Student: The target is BMC-shell protein BMC-H, from Verrucomicrobiota: MIECKGLISLMEASDTALKSADVKMSGWTKIGAGYVTGFFLGDVAAVKAGIEAGADAGNKIGEVIAVQVIPRPHDDLSQLGSWIN

The starting minibinder is: SLMARLVARSFDAMGRAMVSMLRVNFGISRRDARRYSRLMIRRAKAQYRREMRTASEAEAEDILTDVLAEQTEATYREVRADLAQ

Folding the sequences together gives this model.
Amino acid sequence: MIECKGLISLMEASDTALKSADVKMSGWTKIGAGYVTGFFLGDVAAVKAGIEAGADAGNKIGEVIAVQVIPRPHDDLSQLGSWIN
Amino acid sequence: SLMARLVARSFDAMGRAMVSMLRVNFGISRRDARRYSRLMIRRAKAQYRREMRTASEAEAEDILTDVLAEQTEATYREVRADLAQ
């Protein structure tokens, strides 16, 4: 998960994360007041590497508020992006 | 005009990120991902212009984010439907 203030920052962070690690972006959503959040799936090491590189890139363009790694989700969570269904 | 520049930059950043998202999430070619992305951005710009006819500049960033979120979801559904055929 990468949370940003502003869409430009999230889009740059997401592009970098996808290029830097073996992860998929399962979705993104507006959470209010100009804040947006992106969700990433992959093994824990790949997700950690991806969101670290993505957050670094996002912070150079705008403001990254938070990052969070969700360790090894259940198989049900691997089908979580409504965008992929 | 400051808002207009932010909006234009947001569409540009979204277009680049969408190509990456589509290639990674669906495994389609860069050429196809660029086609979907350009169509999504064209639709998003048209929708944004329509919604801004009755909105203030203070609402612009929220409308932009909502429009892009809706069009991203629609594009994912289109790609998924096309691949199912």
């Amino acid at each position: 998960m990468i949370e940003c203030k502003g869409l430009i920052s999230l889009m740059e962070a997401s592009d970098t994360a996808l290029k830097s690690a073996d992860v998929k972006m399962s979705g993104w959503t507006k959470i209010g007041a100009g804040y947006v959040t992106g969700f990433f799936l992959g093994d824990v090491a790949a997700v950690k590497a991806g969101i670290e590189a993505g957050a670094d890139a996002g912070n150079k363009i705008g403001e990254v508020i938070a990052v969070q790694v969700i360790p090894r989700p259940h198989d049900d969570l691997s089908q979580l992006g409504s965008w992929i269904n | 005009s400051l808002m207009a520049r932010l909006v234009a930059r947001s569409f540009d950043a979204m277009g680049r990120a969408m190509v990456s998202m589509l290639r990674v999430n669906f495994g389609i070619s860069r050429r196809d991902a660029r086609r979907y992305s350009r169509l999504m951005i064209r639709r998003a710009k048209a929708q944004y212009r329509r919604e801004m006819r009755t909105a203030s500049e203070a609402e612009a960033e929220d409308i932009l984010t909502d429009v892009l979120a809706e069009q991203t979801e629609a594009t994912y559904r289109e790609v998924r439907a096309d691949l199912a055929q």

All structures and outcomes here are computed, by comparing predicted interfaces, rather than measured.

Is this binder improved by R23Q and Y76L?

Tutor: It appears so; predicted binding improves, and this mutant becomes the working design. Binder position 23, in helix 1, has no lasting target contact before or after. In helix 3, leucine 76 rests against target W83 as the tyrosine does, while binder M21 trades target L18 and M25 for W83. These contacts don't reveal which swap helps.

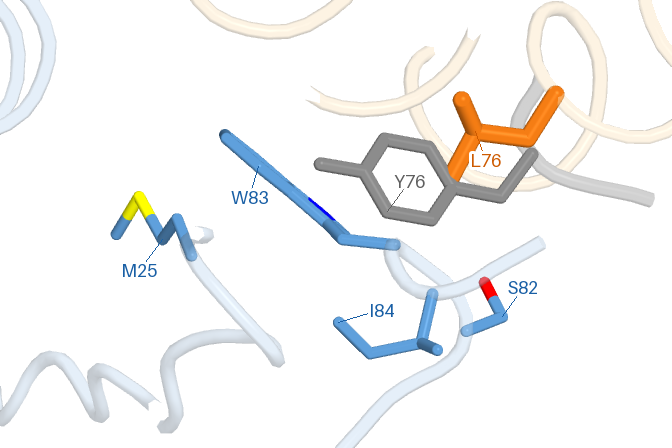
Y76L beside target M25, S82, W83 and I84, with the old side chain gray, the new one orange and target residues blue. Here and below, any dashes link polar atoms that lie close in one sampled model; only those that persist from model to model count as bonds in the text.

Student: If R9K and D62S were the only differences from the working design, would binding remain the same?

Tutor: Yes, it is predicted to stay about the same, so neither is kept. Lysine 9, like arginine, lies against target I8. In helix 3, serine 62 replaces a salt bridge to target K30 with a hydrogen bond, suggesting that this charge pair is dispensable.

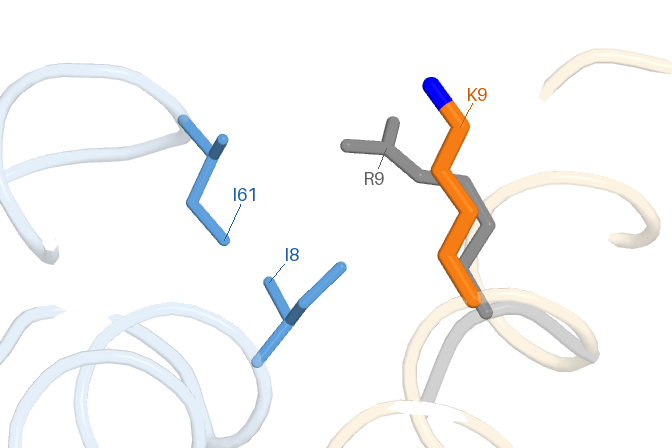
R9K beside target I8 and I61.

Student: How does a mutant with M21W and R80N compare with the working design?

Tutor: It probably matches it in predicted binding, and is set aside. Tryptophan 21 keeps target W83 and adds S26 and G27, but asparagine 80 loses the arginine's hydrogen bond to the target's S82 backbone. The binder also shifts, and gains and losses may cancel.

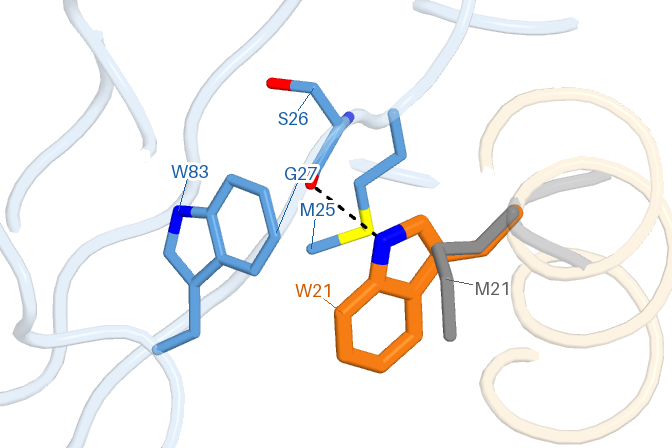
M21W beside target M25, S26, G27 and W83, with the old binder laid onto the new pose.

Student: Up, down, or flat: binding after N25A and L68E?

Tutor: Sharply down, in the prediction. In the working design, N25 hydrogen-bonds to the backbone of target M25 and W83, and L68 in helix 3 sits against target L7. The mutant cannot be placed reliably. Alanine lacks asparagine's polar group, and glutamate brings charge to a greasy contact, so either could be responsible.

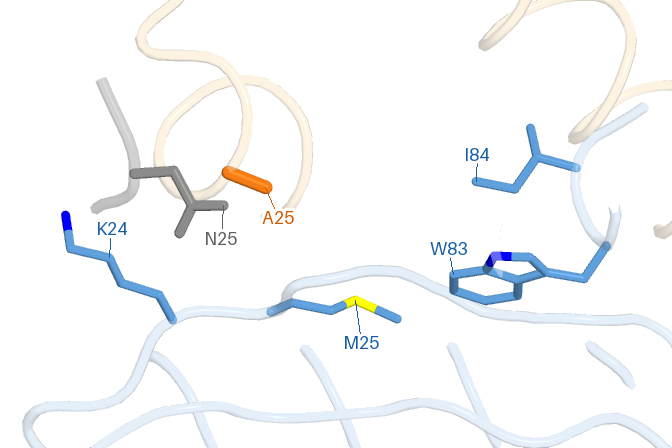
N25A beside target K24, M25, W83 and I84.

Student: What is the impact of L6I and S20R on binding strength?

Tutor: Predicted strength is essentially unaffected, so the working design stands. Isoleucine 6 loses the leucine's contact with target I8. Arginine 20 forms a salt bridge with target D15, where serine offers a hydrogen bond, but it also approaches the target's positive K19, which may offset the benefit.

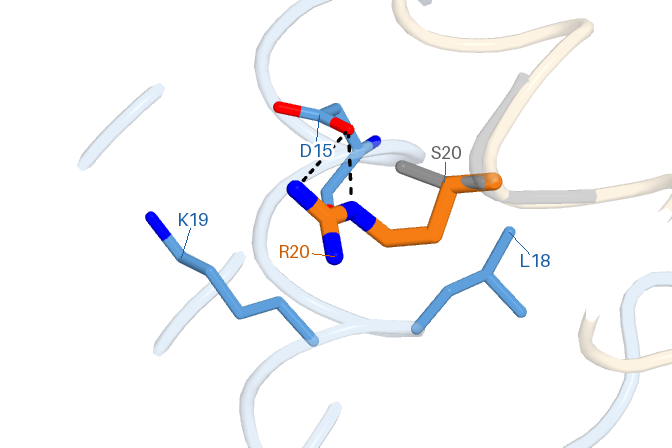
S20R beside target D15, L18 and K19.

Student: Do A13Y and L68D improve the binder?

Tutor: It appears not; predicted binding worsens greatly, with no dependable bound arrangement. Binder A13 only grazes target I8 and M11, and tyrosine may not fit there. Aspartate 68 replaces the leucine against target L7. Both mutants with an acid at 68 fare badly, suggesting a need for hydrophobicity, though neither isolates it.

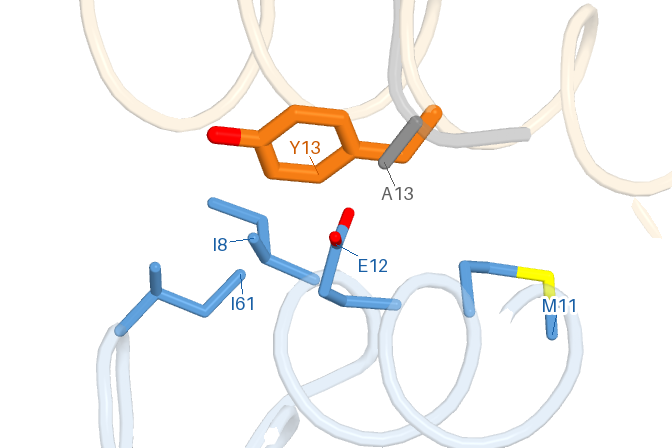
A13Y beside target I8, M11, E12 and I61, with the mutant laid onto the earlier design's pose.

Student: With only M14K and S20R changed, would binding remain the same?

Tutor: No, it is expected to fall steeply, and the binder's placement becomes uncertain. Binder S20 normally meets target D15 and L18, but arginine is tolerated there alongside L6I. Suspicion therefore falls on M14K, which puts a charge where the binder's methionine nestles against target M11.

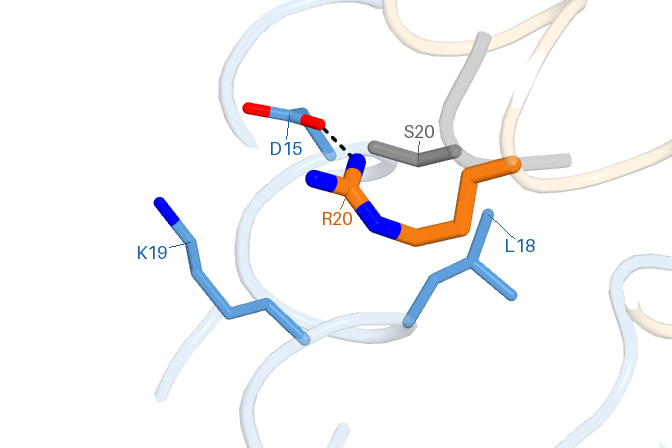
S20R near target D15, L18 and K19.

Student: Evaluate R9K with S10V against the working design.

Tutor: This mutant probably underperforms it, going by the prediction. Lysine 9 keeps target I8, and is tolerated in the earlier pairing, so S10V is the likelier cause. Serine 10 just brushes target I8, whereas valine presses against L7 and I8. That added contact doesn't explain the decline.

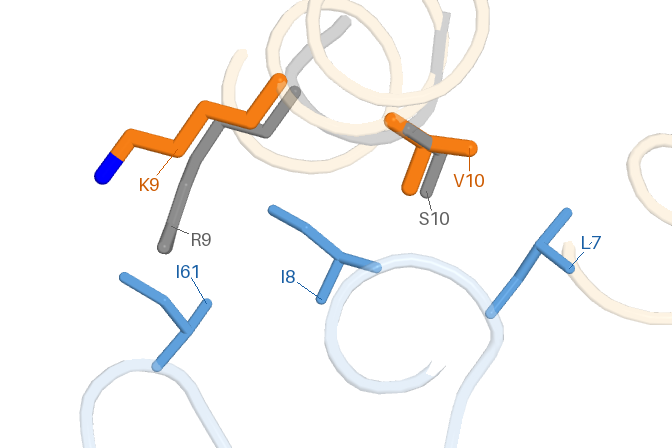
R9K and S10V beside target L7, I8 and I61.

Student: Is binding up, down, or flat after R9F and E61T?

Tutor: Far down, as modelled. Beforehand, binder R9 leans on target I8, and E61 in helix 3 skims target G6 and G34. The swaps remove two charges and add an aromatic ring, but the mutant has no trustworthy bound structure to show which change matters.

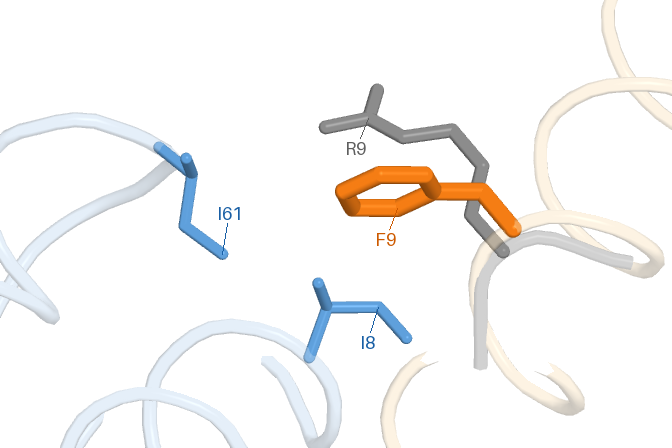
R9F beside target I8 and I61.

Student: What do R16K and A17L do to binding strength?

Tutor: Predicted strength increases greatly, and both enter the working design. In helix 1, alanine 17 reaches only target M11, while leucine reaches M11, S14, L18 and M25, plausibly filling a mostly hydrophobic hollow. The binder shifts: position 16 moves its salt bridge from target E12 to D15, near K19, and binder R9 takes over E12. Leucine looks like the main contributor, but the swaps come together.

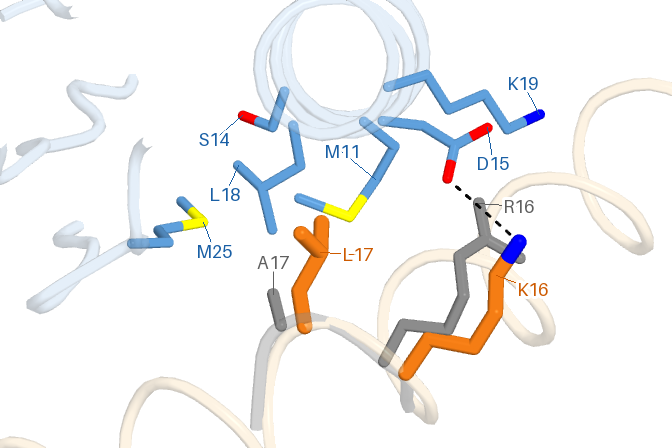
A17L and R16K beside target M11, S14, D15, L18, K19 and M25, with the old binder laid onto the new pose.

Student: Is the binder improved by S10R, L17I and E73H?

Tutor: It appears not; computed binding is much worse, and no convincing complex emerges. Arginine may crowd the spot where binder S10 meets target M11. Isoleucine branches nearer the backbone and may fit leucine 17's hollow poorly. Histidine could disrupt binder E73's hydrogen bond to target S82. Any of these could contribute.

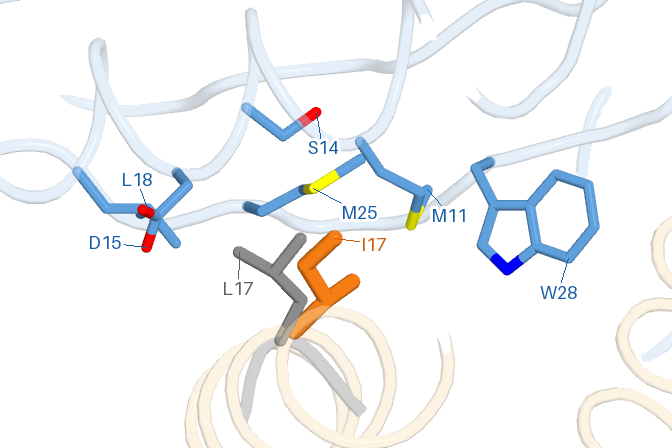
L17I beside target M11, S14, D15, L18, M25 and W28.

Student: If S20D and L76K were the only differences, would binding stay the same?

Tutor: Yes, roughly, according to the prediction, and neither is adopted. Aspartate 20 gives up serine's hydrogen bond to the target's M25 backbone. Lysine 76 keeps leucine's contact with target W83 and hydrogen-bonds to the S82 backbone. Both positions seem to tolerate some change.

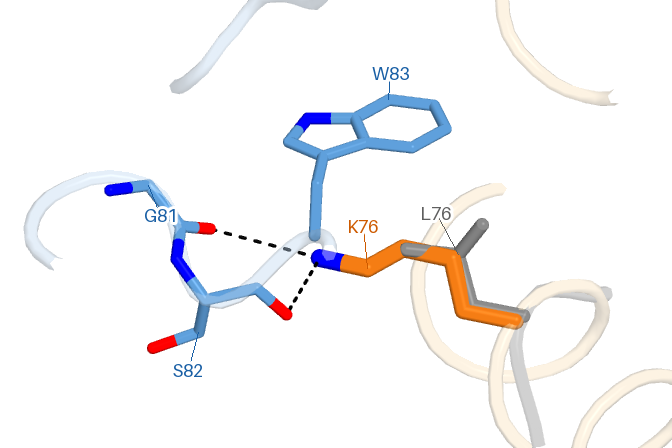
L76K beside target G81, S82 and W83.

Student: How do L17A, M40F and L76Y measure up against the working design?

Tutor: The mutant is predicted to underperform it by a wide margin. Alanine 17 retains only target M11, giving up S14, L18 and M25. Tyrosine 76 leaves target S82 and W83, while position 40, in helix 2, has no stable target contact either way. Emptying the hollow is a plausible cause.

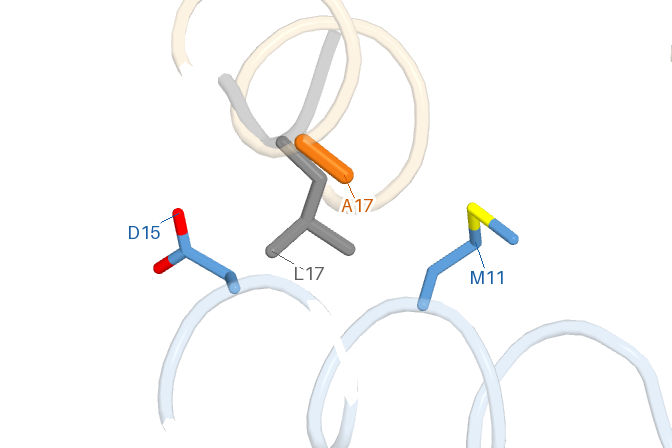
L17A beside target M11 and D15, with the old binder laid onto the new pose.

Student: Up, down, or flat: binding after M14I, L64F and L76W?

Tutor: Down, in the prediction. Isoleucine 14 keeps target M11 and W28 but loses L7, which phenylalanine 64 now touches along with I8. Tryptophan 76 moves from target S82 and W83 to N85, and binder K16 loses its salt bridge to target D15. No single swap can be blamed.

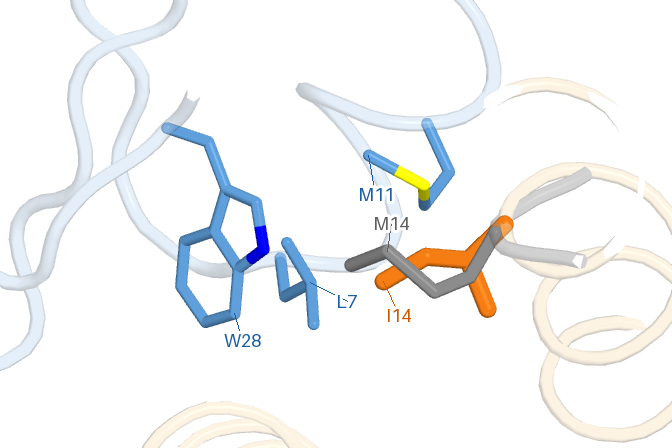
M14I beside target L7, M11 and W28.

Student: What is the impact of L17A and L76Y by themselves?

Tutor: Predicted binding strength decreases greatly, so the earlier loss doesn't require M40F. The binder shifts, and tyrosine 76 touches target W83 and hydrogen-bonds to the target's M25 backbone. Alanine 17 again reaches only target M11, leaving S14, L18 and M25, which strengthens the case for leucine there.

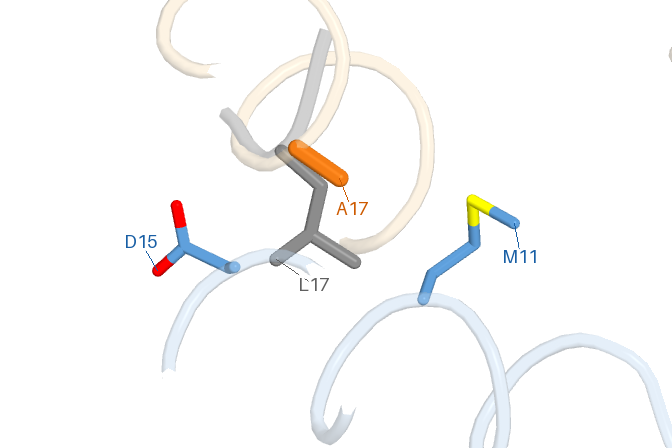
L17A near target M11 and D15, with the old binder laid onto the new pose.

Student: Do M21F, L22Q and A69V improve the binder?

Tutor: It appears not; predicted binding worsens greatly. Binder M21 spans target M25 through W28, plus W83; the stiffer phenylalanine loses M25 and W28. Glutamine 22 drops a faint contact with target W83, and valine 69 keeps target W28 but loses K30. Binder L68 also loses W28, so disturbed packing around that ring may be the problem.

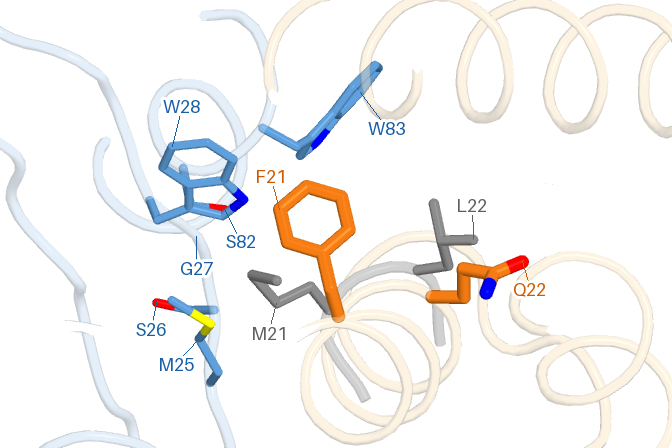
M21F and L22Q beside target M25, S26, G27, W28, S82 and W83.

Student: Would binding remain the same with only S20W and R80Y?

Tutor: No, it is expected to drop a long way. Tryptophan 20 loses serine's hydrogen bond to the target's M25 backbone and makes little contact despite its bulk. Tyrosine 80, like arginine, engages the target's tail around N85. Binder K16 loses target D15 and binder L17 loses target S14, suggesting that helix 1 sits less snugly.

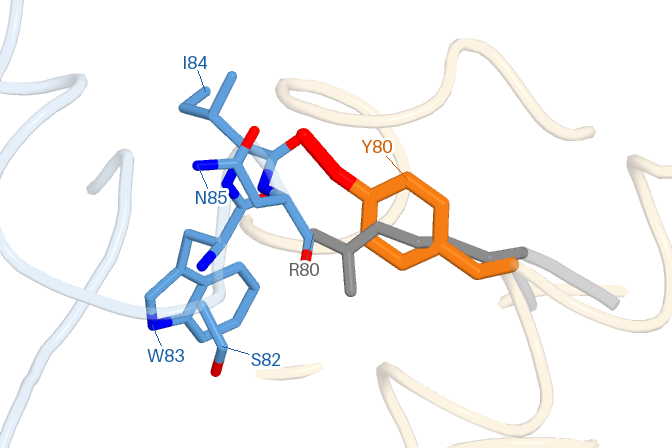
R80Y beside target S82, W83, I84 and N85.

Student: Evaluate K16R, Q47R and L76Y against the working design.

Tutor: This mutant probably outperforms it in predicted binding, and all three swaps are kept. Arginine 16 preserves the salt bridge to target D15, position 47 in helix 2 stays off the interface, and tyrosine 76 leaves target S82 and W83 to graze S26. Binder M21 gains a backbone-to-backbone hydrogen bond with target M25, which may help, but the responsible swap is unclear. Since tyrosine 76 is acceptable here, L17A looks more clearly behind the earlier losses.

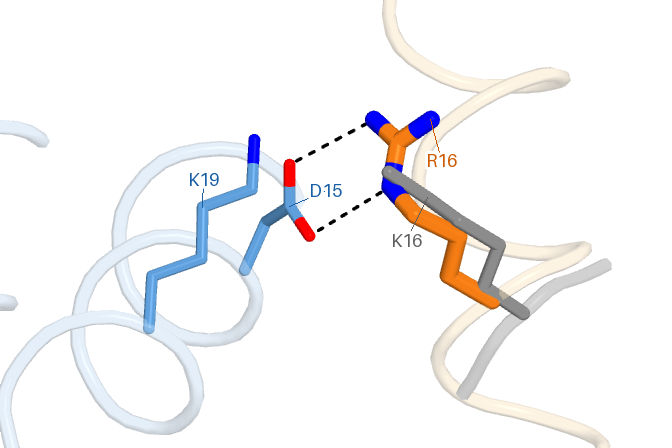
K16R beside target D15 and K19.

Student: Up, down, or flat after A13V and S20H?

Tutor: Down, as computed. Valine 13 meets target M11 and D15, as alanine does. Histidine 20 keeps the hydrogen bond to target M25 and adds packing against L18, K24 and M25. However, binder M21 loses its backbone bond, so the extra bulk may hinder a close approach.

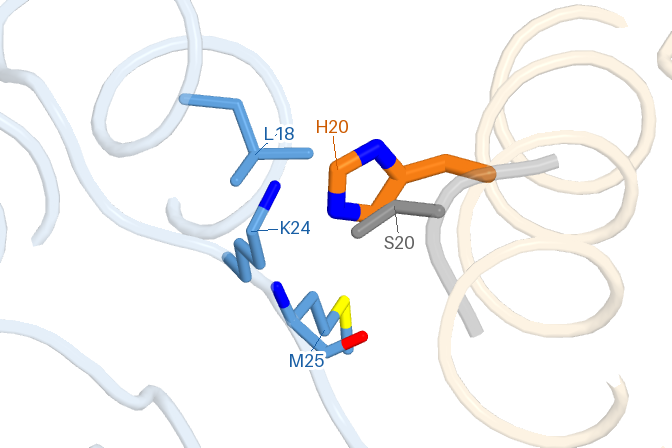
S20H beside target L18, K24 and M25.

Student: Which design comes out best overall?

Tutor: The one carrying A17L, R23Q and Q47R, with positions 16 and 76 back to their starting residues. It is predicted to bind far better than the start, with a confidently modelled interface: SLMARLVARSFDAMGRLMVSMLQVNFGISRRDARRYSRLMIRRAKARYRREMRTASEAEAEDILTDVLAEQTEATYREVRADLAQ

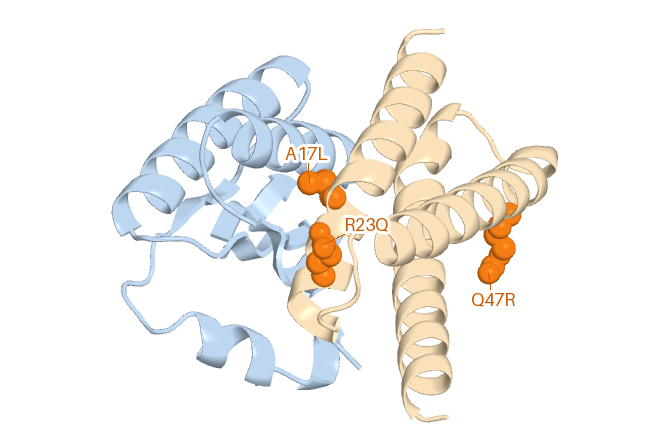
The final complex, with the target pale blue, the binder pale orange and side chains that differ from the start as orange spheres.

Student: What does this target want from a binder?

Tutor: The predictions favor hydrophobic side chains on helices 1 and 3: leucine at 17 among target M11, S14, L18 and M25, flexible methionines at 14 and 21 reaching target W28, and leucine at 68 against target L7 and W28. Around them, binder R9, R16 and D66 pair with target E12, D15 and K30, while binder S20 and N25 hydrogen-bond to the target's backbone. Position 76 is more permissive.

Although the evidence comes from combined swaps, the predictions favor keeping binder positions 10, 13 and 69 small, and avoiding charge at 14 or 68, rings at 20, and alanine at 17.